The target is the carboxypeptidase regulatory-like domain-containing protein from Fodinibius.

Target sequence: MKSLLNLSILLLFLSVGCSKSTDSTTKEILLSGQVLELNSDSSSDPIASANVTAGGETTTSSSDGDYLLYLEPGTYELKATKNGFEPYSKSITIPEDTDGHYRDIIMTRSEN

Starting nanobody binder, numbered sequentially along its chain: EVQLVESGGGLVQAGGSLRLSCVASGITLSESRNAWYRQPPGNERDWVATIFGGSLYYADSVKGRFTVSRDNAKNTLYLQMNSLEPEDTATYYCWDSNKRIWGQGTLVTVSS

Folding the sequences together gives this model.
């Protein structure tokens, strides 16, 4: 009982969204990629200024469609939004044993 | 003159393997971020794997089963697909970020 209780308390502090401590001492994994629109020809244009969020972190895509997020290991819902496009959402897992993670995002224009 | 041409798709039974190739002309792949995407029938195109510099990245659903590689002398990107499952059925597309182009795709059908 006592040994398992100590481990559980430590995991709860890490998993329950601890006291807004800074993340400077916690390993964060760089999540990067491009936000792209699929065209009807064999091209894709980048989507600038798309909002990309995961795990309470938010960024916007660059003029070249690039985005960067720093996330602790875990499972997140990666979301992207832009006026005129259908919302993107996909489950992603950031593993503990990597220095970086990559994911491109393809968005489709809304007809309405 | 810039072109990406995928090949190696086909019909394969579950548990089988395929190797996809993407031959590039008019562009040097070794200086670019290259990726494989797939589009299941009736679904959106989604990311599979990326090679950028010396790093390889994989979507969770294919990690451990698929391997992306590049032969710079042949200017060719590869996707080795092992332990194929019916959920891997899709048209597979090659992507080059510098030229922002897709290939025309190669169909992979995995029968149960």

All structures and outcomes here come from computational predictions of the interface, not from measurements.

Design 1 makes the substitutions Tyr57Pro+Trp95Gly, in the binder's CDR2 and CDR3 loops. The starting nanobody has no reliable placement on the target, so neither old residue has assignable contacts. With this pair, the binder is predicted to bind far more readily, and it becomes the running best. Pro57 rests against target Tyr102, while Gly95 makes no lasting contact. Removing the bulky tryptophan may let CDR3 settle differently, but the two effects are not separated.

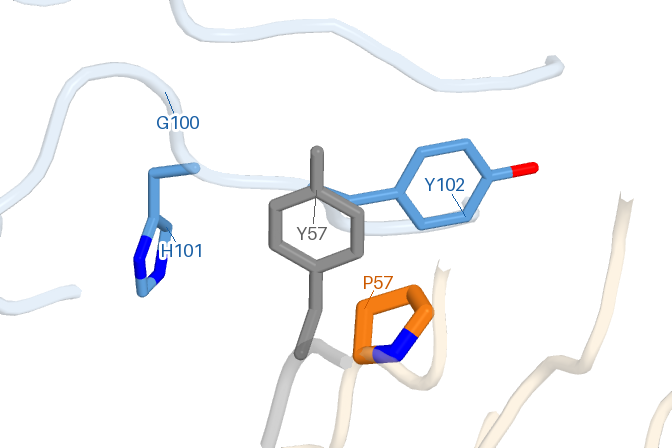
Tyr57Pro near target Gly100, His101 and Tyr102, with the old side chain gray, the new one orange and target residues blue. The close-ups each come from a single predicted structure, whose polar contacts are dashed; the description keeps to bonds found in a majority of the models.

Design 2 is Pro57Leu+Ala59Trp, both in CDR2. Pro57 lies against target Tyr102, and Ala59 just grazes target Arg103. Should the binder carry both, its predicted affinity falls steeply. The model can no longer place it with confidence. Tryptophan may be too large for the space at 59, though the leucine could also contribute.

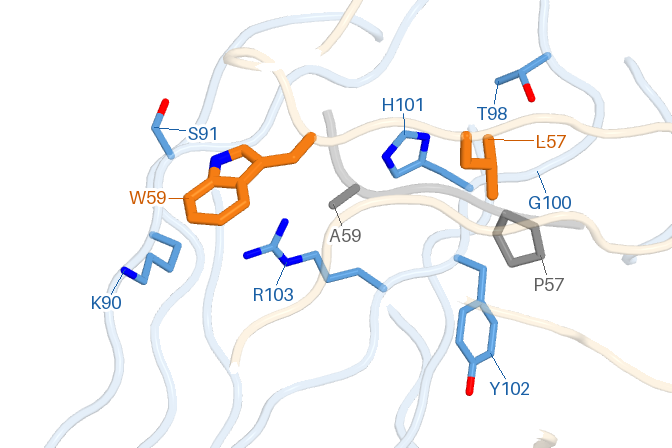
Pro57Leu+Ala59Trp, with target residues including Lys90, Tyr102 and Arg103.

Design 3 is Arg33Val+Thr50Met. In CDR1, Arg33 forms a salt bridge with target Asp66 and a hydrogen bond to target Tyr102. In CDR2, Thr50 leans on the same tyrosine and hydrogen-bonds to target Asp104. The pair yields a binder expected to grip much less firmly than the running best. No dependable arrangement emerges, plausibly because two nonpolar side chains cannot replace those polar links.

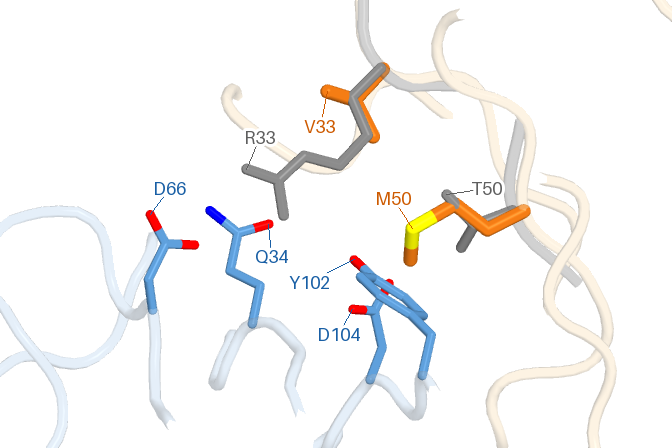
Arg33Val+Thr50Met laid onto the earlier design's pose, near target Gln34, Asp66, Tyr102 and Asp104.

Design 4, Arg33Asn+Arg100Lys, changes the partner of target Asp66 along with a CDR3 arginine. Arg100 pairs backbone to backbone with target Ser44, forms a salt bridge with target Asp45 and lies against target Pro46. So altered, the binder is predicted to bind far less readily, and its position becomes uncertain. Lysine keeps the charge at 100, but that appears insufficient alongside a short, neutral residue at 33.

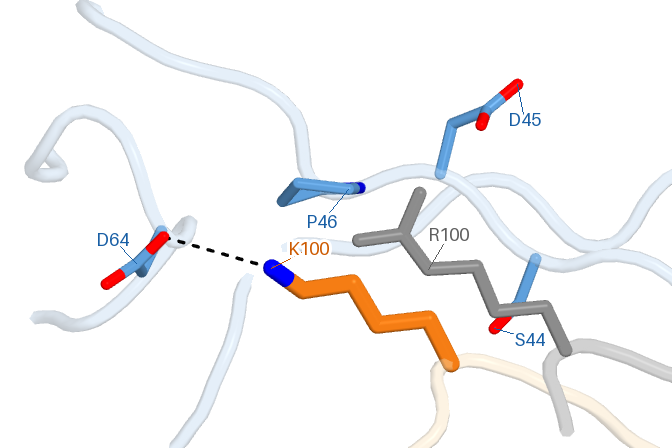
Arg100Lys beside target Ser44, Asp45, Pro46 and Asp64.

Design 5 is Thr50Ile+Arg100Ala. Thr50 contacts target Tyr102 and Asp104, and Arg100 runs along target Ser44 to Pro46. If the binder takes these substitutions, its computed affinity drops sharply. It finds no settled position. Isoleucine lacks the hydroxyl and alanine the charge, so lost links to both target aspartates are a possible cause.

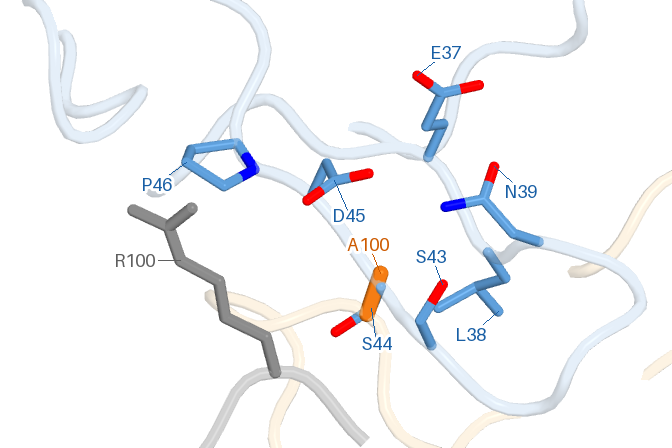
Arg100Ala overlaid on the earlier design's pose, with target residues including Ser44, Asp45 and Pro46.

Design 6 makes Arg33Leu alone, replacing the side chain that bonds to target Asp66 and Tyr102. This yields a binder modelled to hold the target far less firmly than the running best, with no trustworthy placement. Here the loss belongs to position 33. Leucine offers bulk without charge or hydrogen bonding, which suggests that this acidic patch needs arginine's polar tip.

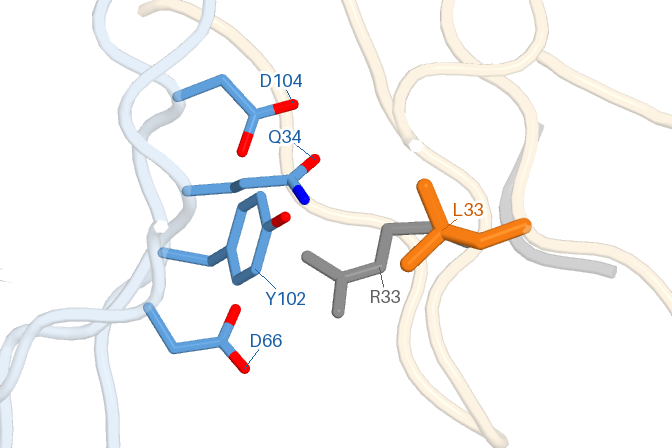
Arg33Leu on the earlier design's pose, among target Gln34, Asp66, Tyr102 and Asp104.

Design 7 is Asp96Gln+Ser97Asn in CDR3, where Asp96 brushes target Ser44 and Ser97 hydrogen-bonds to target Gln34. With both changed, the binder is expected to bind much less readily. The complex is too uncertain for new contacts to be read. Both side chains grow, which may disturb the fit of the loop.

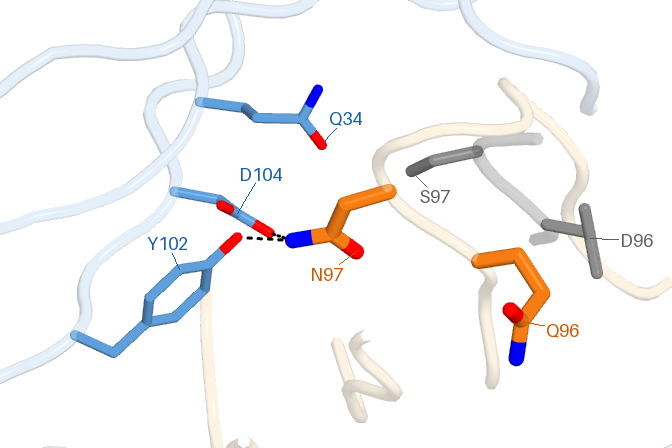
Asp96Gln+Ser97Asn with target Gln34, Tyr102 and Asp104.

Design 8 is Asn98Asp, at a CDR3 position with no stable target contact. Should the binder carry it, predicted affinity rises greatly, and Asp98 joins Pro57 and Gly95 in the running best. The aspartate makes no stable contact either, but binder Ser97 now nestles against target Leu36. The benefit may be indirect, through the shape of the loop; the contacts do not explain its size.

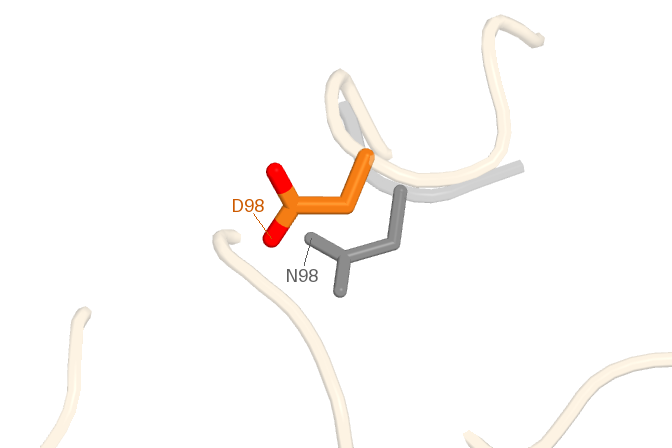
Asn98Asp, with no target residue close enough to be drawn.

Design 9 is Asp96Glu+Ile101Leu in CDR3. Asp96 skims target Ser44, and the backbone of Ile101 hydrogen-bonds to that serine. The pair yields a binder predicted to grip far less firmly than the running best. Glu96 has no steady contact, and Leu101 only grazes target Ser42 to Ser44. Binder Arg100 and Gln104 gain hydrogen bonds to target Ser44 and Ser42, respectively, but binder Ser97 loses target Gln34 and Leu36. Even these conservative substitutions seem to shift the loop.

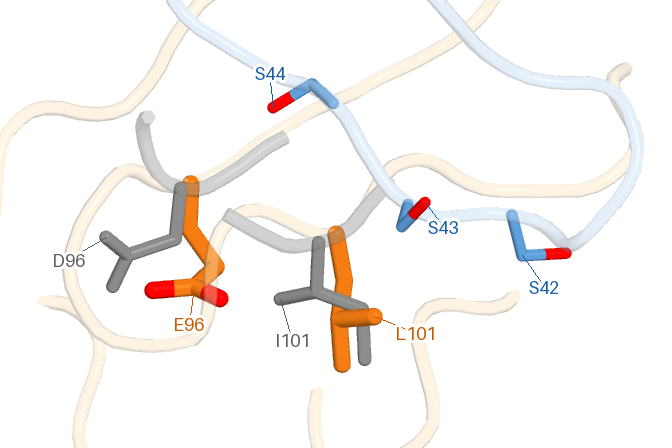
Asp96Glu+Ile101Leu next to target Ser42, Ser43 and Ser44.

Design 10, Arg33Gln+Arg100Tyr, replaces the arginines that form salt bridges with target Asp66 and Asp45. In the prediction, the binder now binds far less readily and lacks a clear docking position. Glutamine and tyrosine can donate hydrogen bonds, but being neutral they probably serve the aspartates poorly.

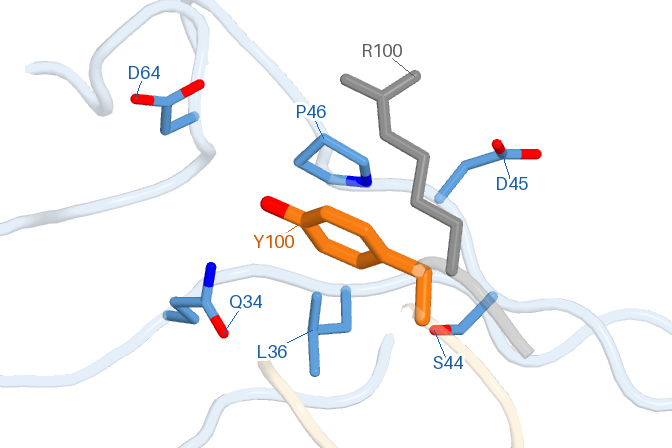
Arg100Tyr, with target residues including Ser44, Asp45 and Pro46.

Design 11 is Asp96Thr+Arg100Ile. Asp96 lightly touches target Ser44, while Arg100 engages target Ser44, Asp45 and Pro46. If the binder carries this pair, its modelled affinity falls a long way, and no reliable complex forms. Isoleucine cannot make the salt bridge, and two beta-branched residues might also strain the CDR3 backbone.

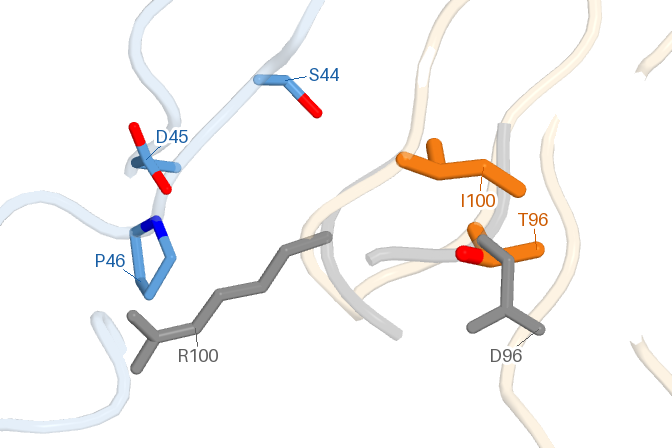
Asp96Thr+Arg100Ile alongside target Ser44, Asp45 and Pro46.

Design 12 is Arg33Lys+Ile101Phe. Arg33 pairs with target Asp66, and Ile101 bonds through its backbone to target Ser44. The resulting binder is computed to grip much less firmly than the running best. Lys33 bridges to target Asp104 instead and hydrogen-bonds to target Gln34 and Tyr102. Phe101 rests on target Ser42 without the old backbone bond, and binder Arg100 adds packing against target Ser44. Positive charge at 33 may not be enough without the reach to Asp66, although the phenylalanine could equally be responsible.

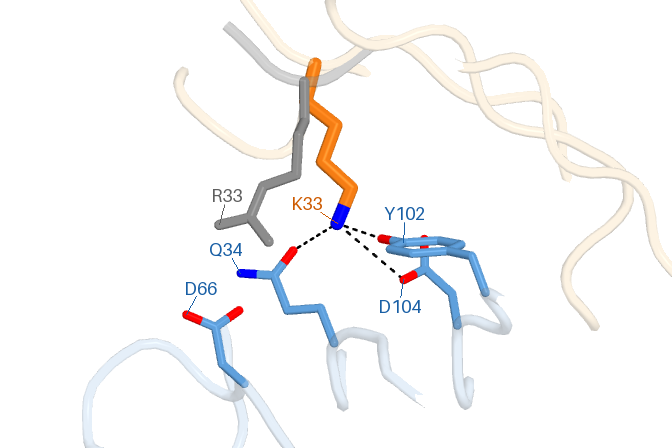
Arg33Lys among target Gln34, Asp66, Tyr102 and Asp104.

Design 13, Arg33Ser+Arg100His, again changes the partners of target Asp66 and Asp45. With these in place, the binder is predicted to bind much less readily. Its orientation is unresolved. Serine is short and histidine mostly uncharged at neutral pH, so neither is likely to sustain a salt bridge.

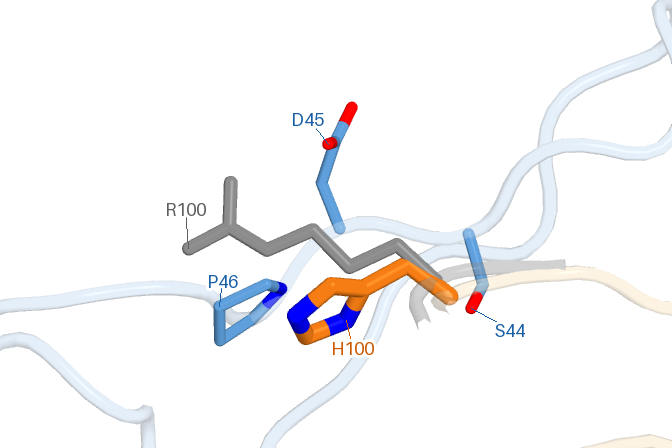
Arg100His near target Ser44, Asp45 and Pro46.

Design 14 is Pro57Tyr+Asp98Tyr. Pro57 sits against target Tyr102, and Asp98 has no regular partner. Should the binder carry both tyrosines, its predicted affinity holds about steady, and the running best is unchanged. Tyr57 also packs against target Tyr102, while Tyr98 makes no lasting contact. Binder Ser97 loses target Leu36, and binder Arg100 loses its salt bridge to target Asp45. Neither that bridge nor the proline seems indispensable, which hints, without proof, that Trp95Gly matters in design 1.

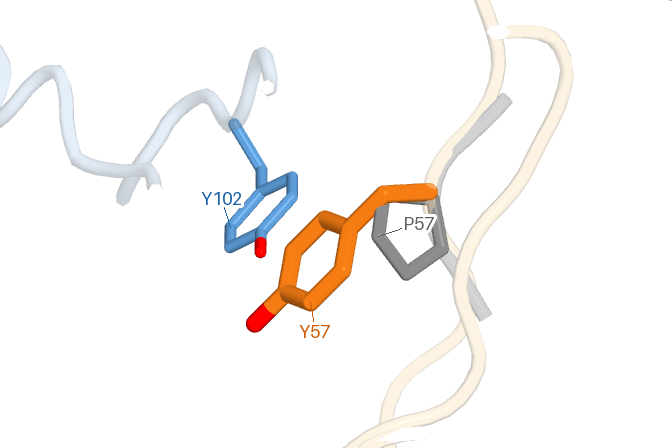
Pro57Tyr beside target Tyr102.

Design 15 is Arg33Asp+Ile101Lys, at the salt bridge to target Asp66 and the backbone hydrogen bond to target Ser44. It yields a binder expected to hold on far less firmly than the running best, with no credible placement. Asp33 would face a like charge, so repulsion is plausible; the lysine's share is unknown.

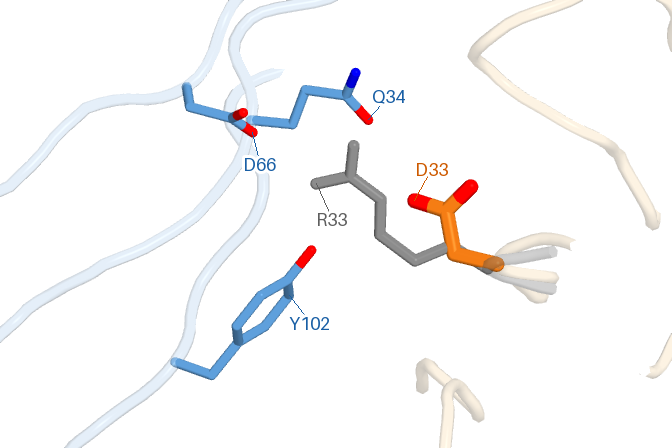
Arg33Asp superimposed on the earlier design's pose, near target Gln34, Asp66 and Tyr102.

Design 16 is Thr50Ile+Ser97Asn. Thr50 leans on target Tyr102, while Ser97 bonds to target Gln34 and touches target Leu36. Thus modified, the binder is modelled to bind far less readily. Ile50 keeps the tyrosine contact, and Asn97 bonds to target Gln34 and Asp104 but leaves Leu36. Binder Tyr37 gains a hydrogen bond to target Asp104 and binder Phe52 meets target Tyr102, while binder Arg100 loses its salt bridge. Design 14 tolerates similar losses, so the contacts do not readily explain this result.

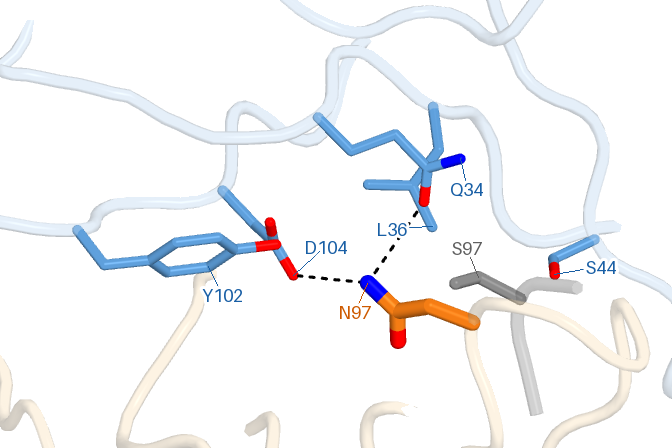
Ser97Asn with target Gln34, Leu36, Ser44, Tyr102 and Asp104.

Design 17 is Thr50Leu+Asp96Thr, where the old residues press on target Tyr102 and brush target Ser44, respectively. If the binder takes both, its expected affinity drops heavily. The model cannot settle on a complex. Leucine may crowd the tyrosine, or Asp96 may be needed to shape CDR3.

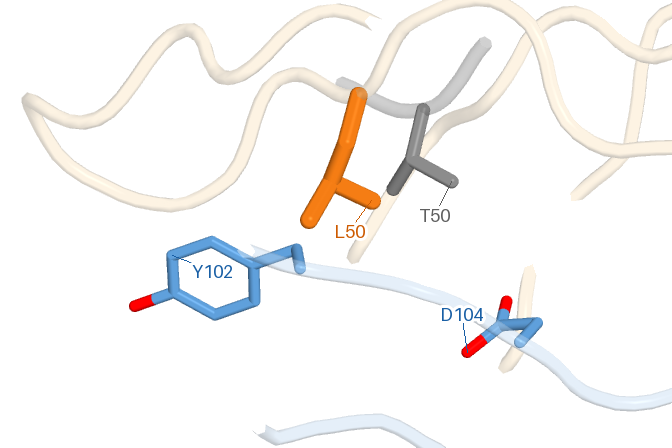
Thr50Leu near target Tyr102 and Asp104.

Design 18, Arg33His+Arg100Tyr, puts rings in place of the arginines paired with target Asp66 and Asp45. This yields a binder predicted to grip much less firmly than the running best. Its placement is unreliable, as in every design replacing both arginines, consistent with a need for long, positive side chains.

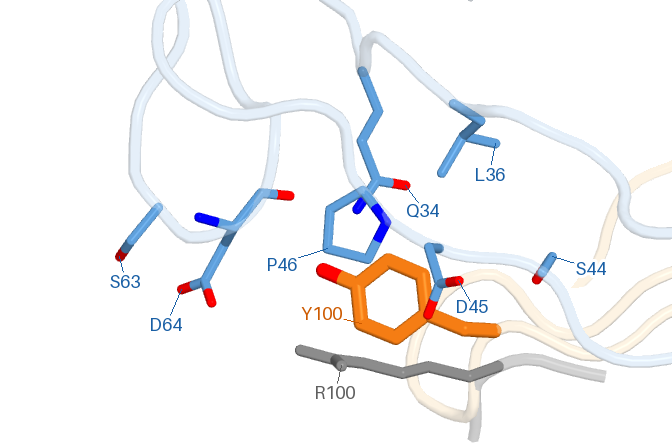
Arg100Tyr laid onto the earlier design's pose, with target residues including Ser44, Asp45 and Pro46.

Design 19 is Glu31Asn+Pro57Glu. Glu31, in CDR1, has no persistent target contact, and Pro57 rests on target Tyr102. With this pair, the binder is predicted to bind more readily, and it becomes the running best. Asn31 likewise makes no steady contact, Glu57 still packs against the tyrosine, and binder Ser97 loses target Leu36. Moving a negative charge from 31 to 57 might suit the acidic patch facing CDR1, but the contacts do not account for the gain.

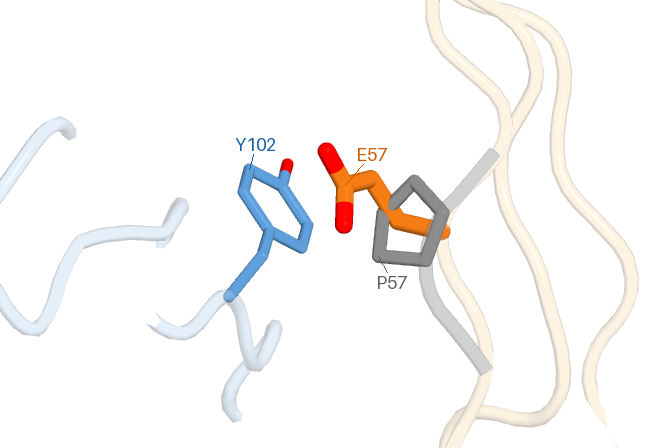
Pro57Glu next to target Tyr102.

The overall best is design 19, which carries Glu31Asn+Tyr57Glu+Trp95Gly+Asn98Asp relative to the start. It is predicted to bind far better than the starting nanobody, with a confidently modelled interface.

Final sequence: EVQLVESGGGLVQAGGSLRLSCVASGITLSNSRNAWYRQPPGNERDWVATIFGGSLEYADSVKGRFTVSRDNAKNTLYLQMNSLEPEDTATYYCGDSDKRIWGQGTLVTVSS

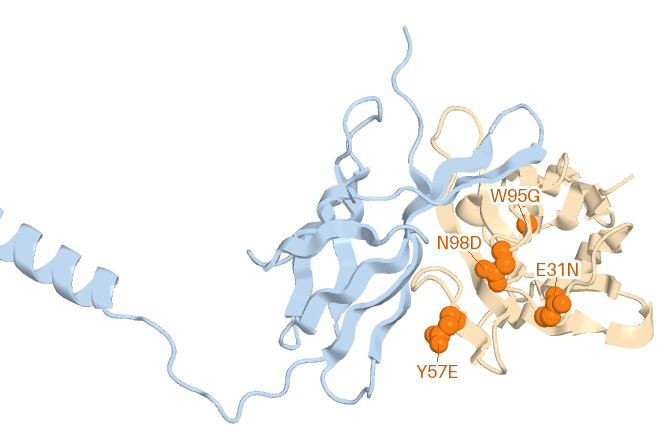
The whole final complex, with the target pale blue, the binder pale orange and side chains that differ from the start as orange spheres.

Against this target, the predictions favor arginine at binder position 33, reaching target Asp66, and a CDR3 that lies along target Ser44 to Pro46. There, binder Arg100 supplies backbone pairing, packing and a salt bridge, and Ile101 adds a backbone hydrogen bond. Small hydroxyl-bearing residues suit binder positions 50 and 97, against target Tyr102 and Gln34. The evidence is most direct for Arg33, since the others change only in pairs.

The binder's framework also carries much of the modelled interface, though no substitution tests it. Its aromatic Tyr37 covers target Leu38 and Ile106, its Trp47 covers target Tyr102 to Asp104, and its Trp102 meets target Leu38, Asn39, Ser42 and Ser43. Binder Glu44, Arg45, Asp46 and Gln104 make polar links to target Thr108, the Leu38 backbone, Lys90 and Ser42, respectively.

Binder position 57 is more permissive, with proline, tyrosine or glutamate able to rest on target Tyr102. The favored design also has Asn31, Gly95 and Asp98, none in steady contact with the target. The predictions argue against replacing Arg33 or Arg100 and, on paired evidence only, against enlarging binder residues 50, 59 or 97 or altering Asp96 or Ile101.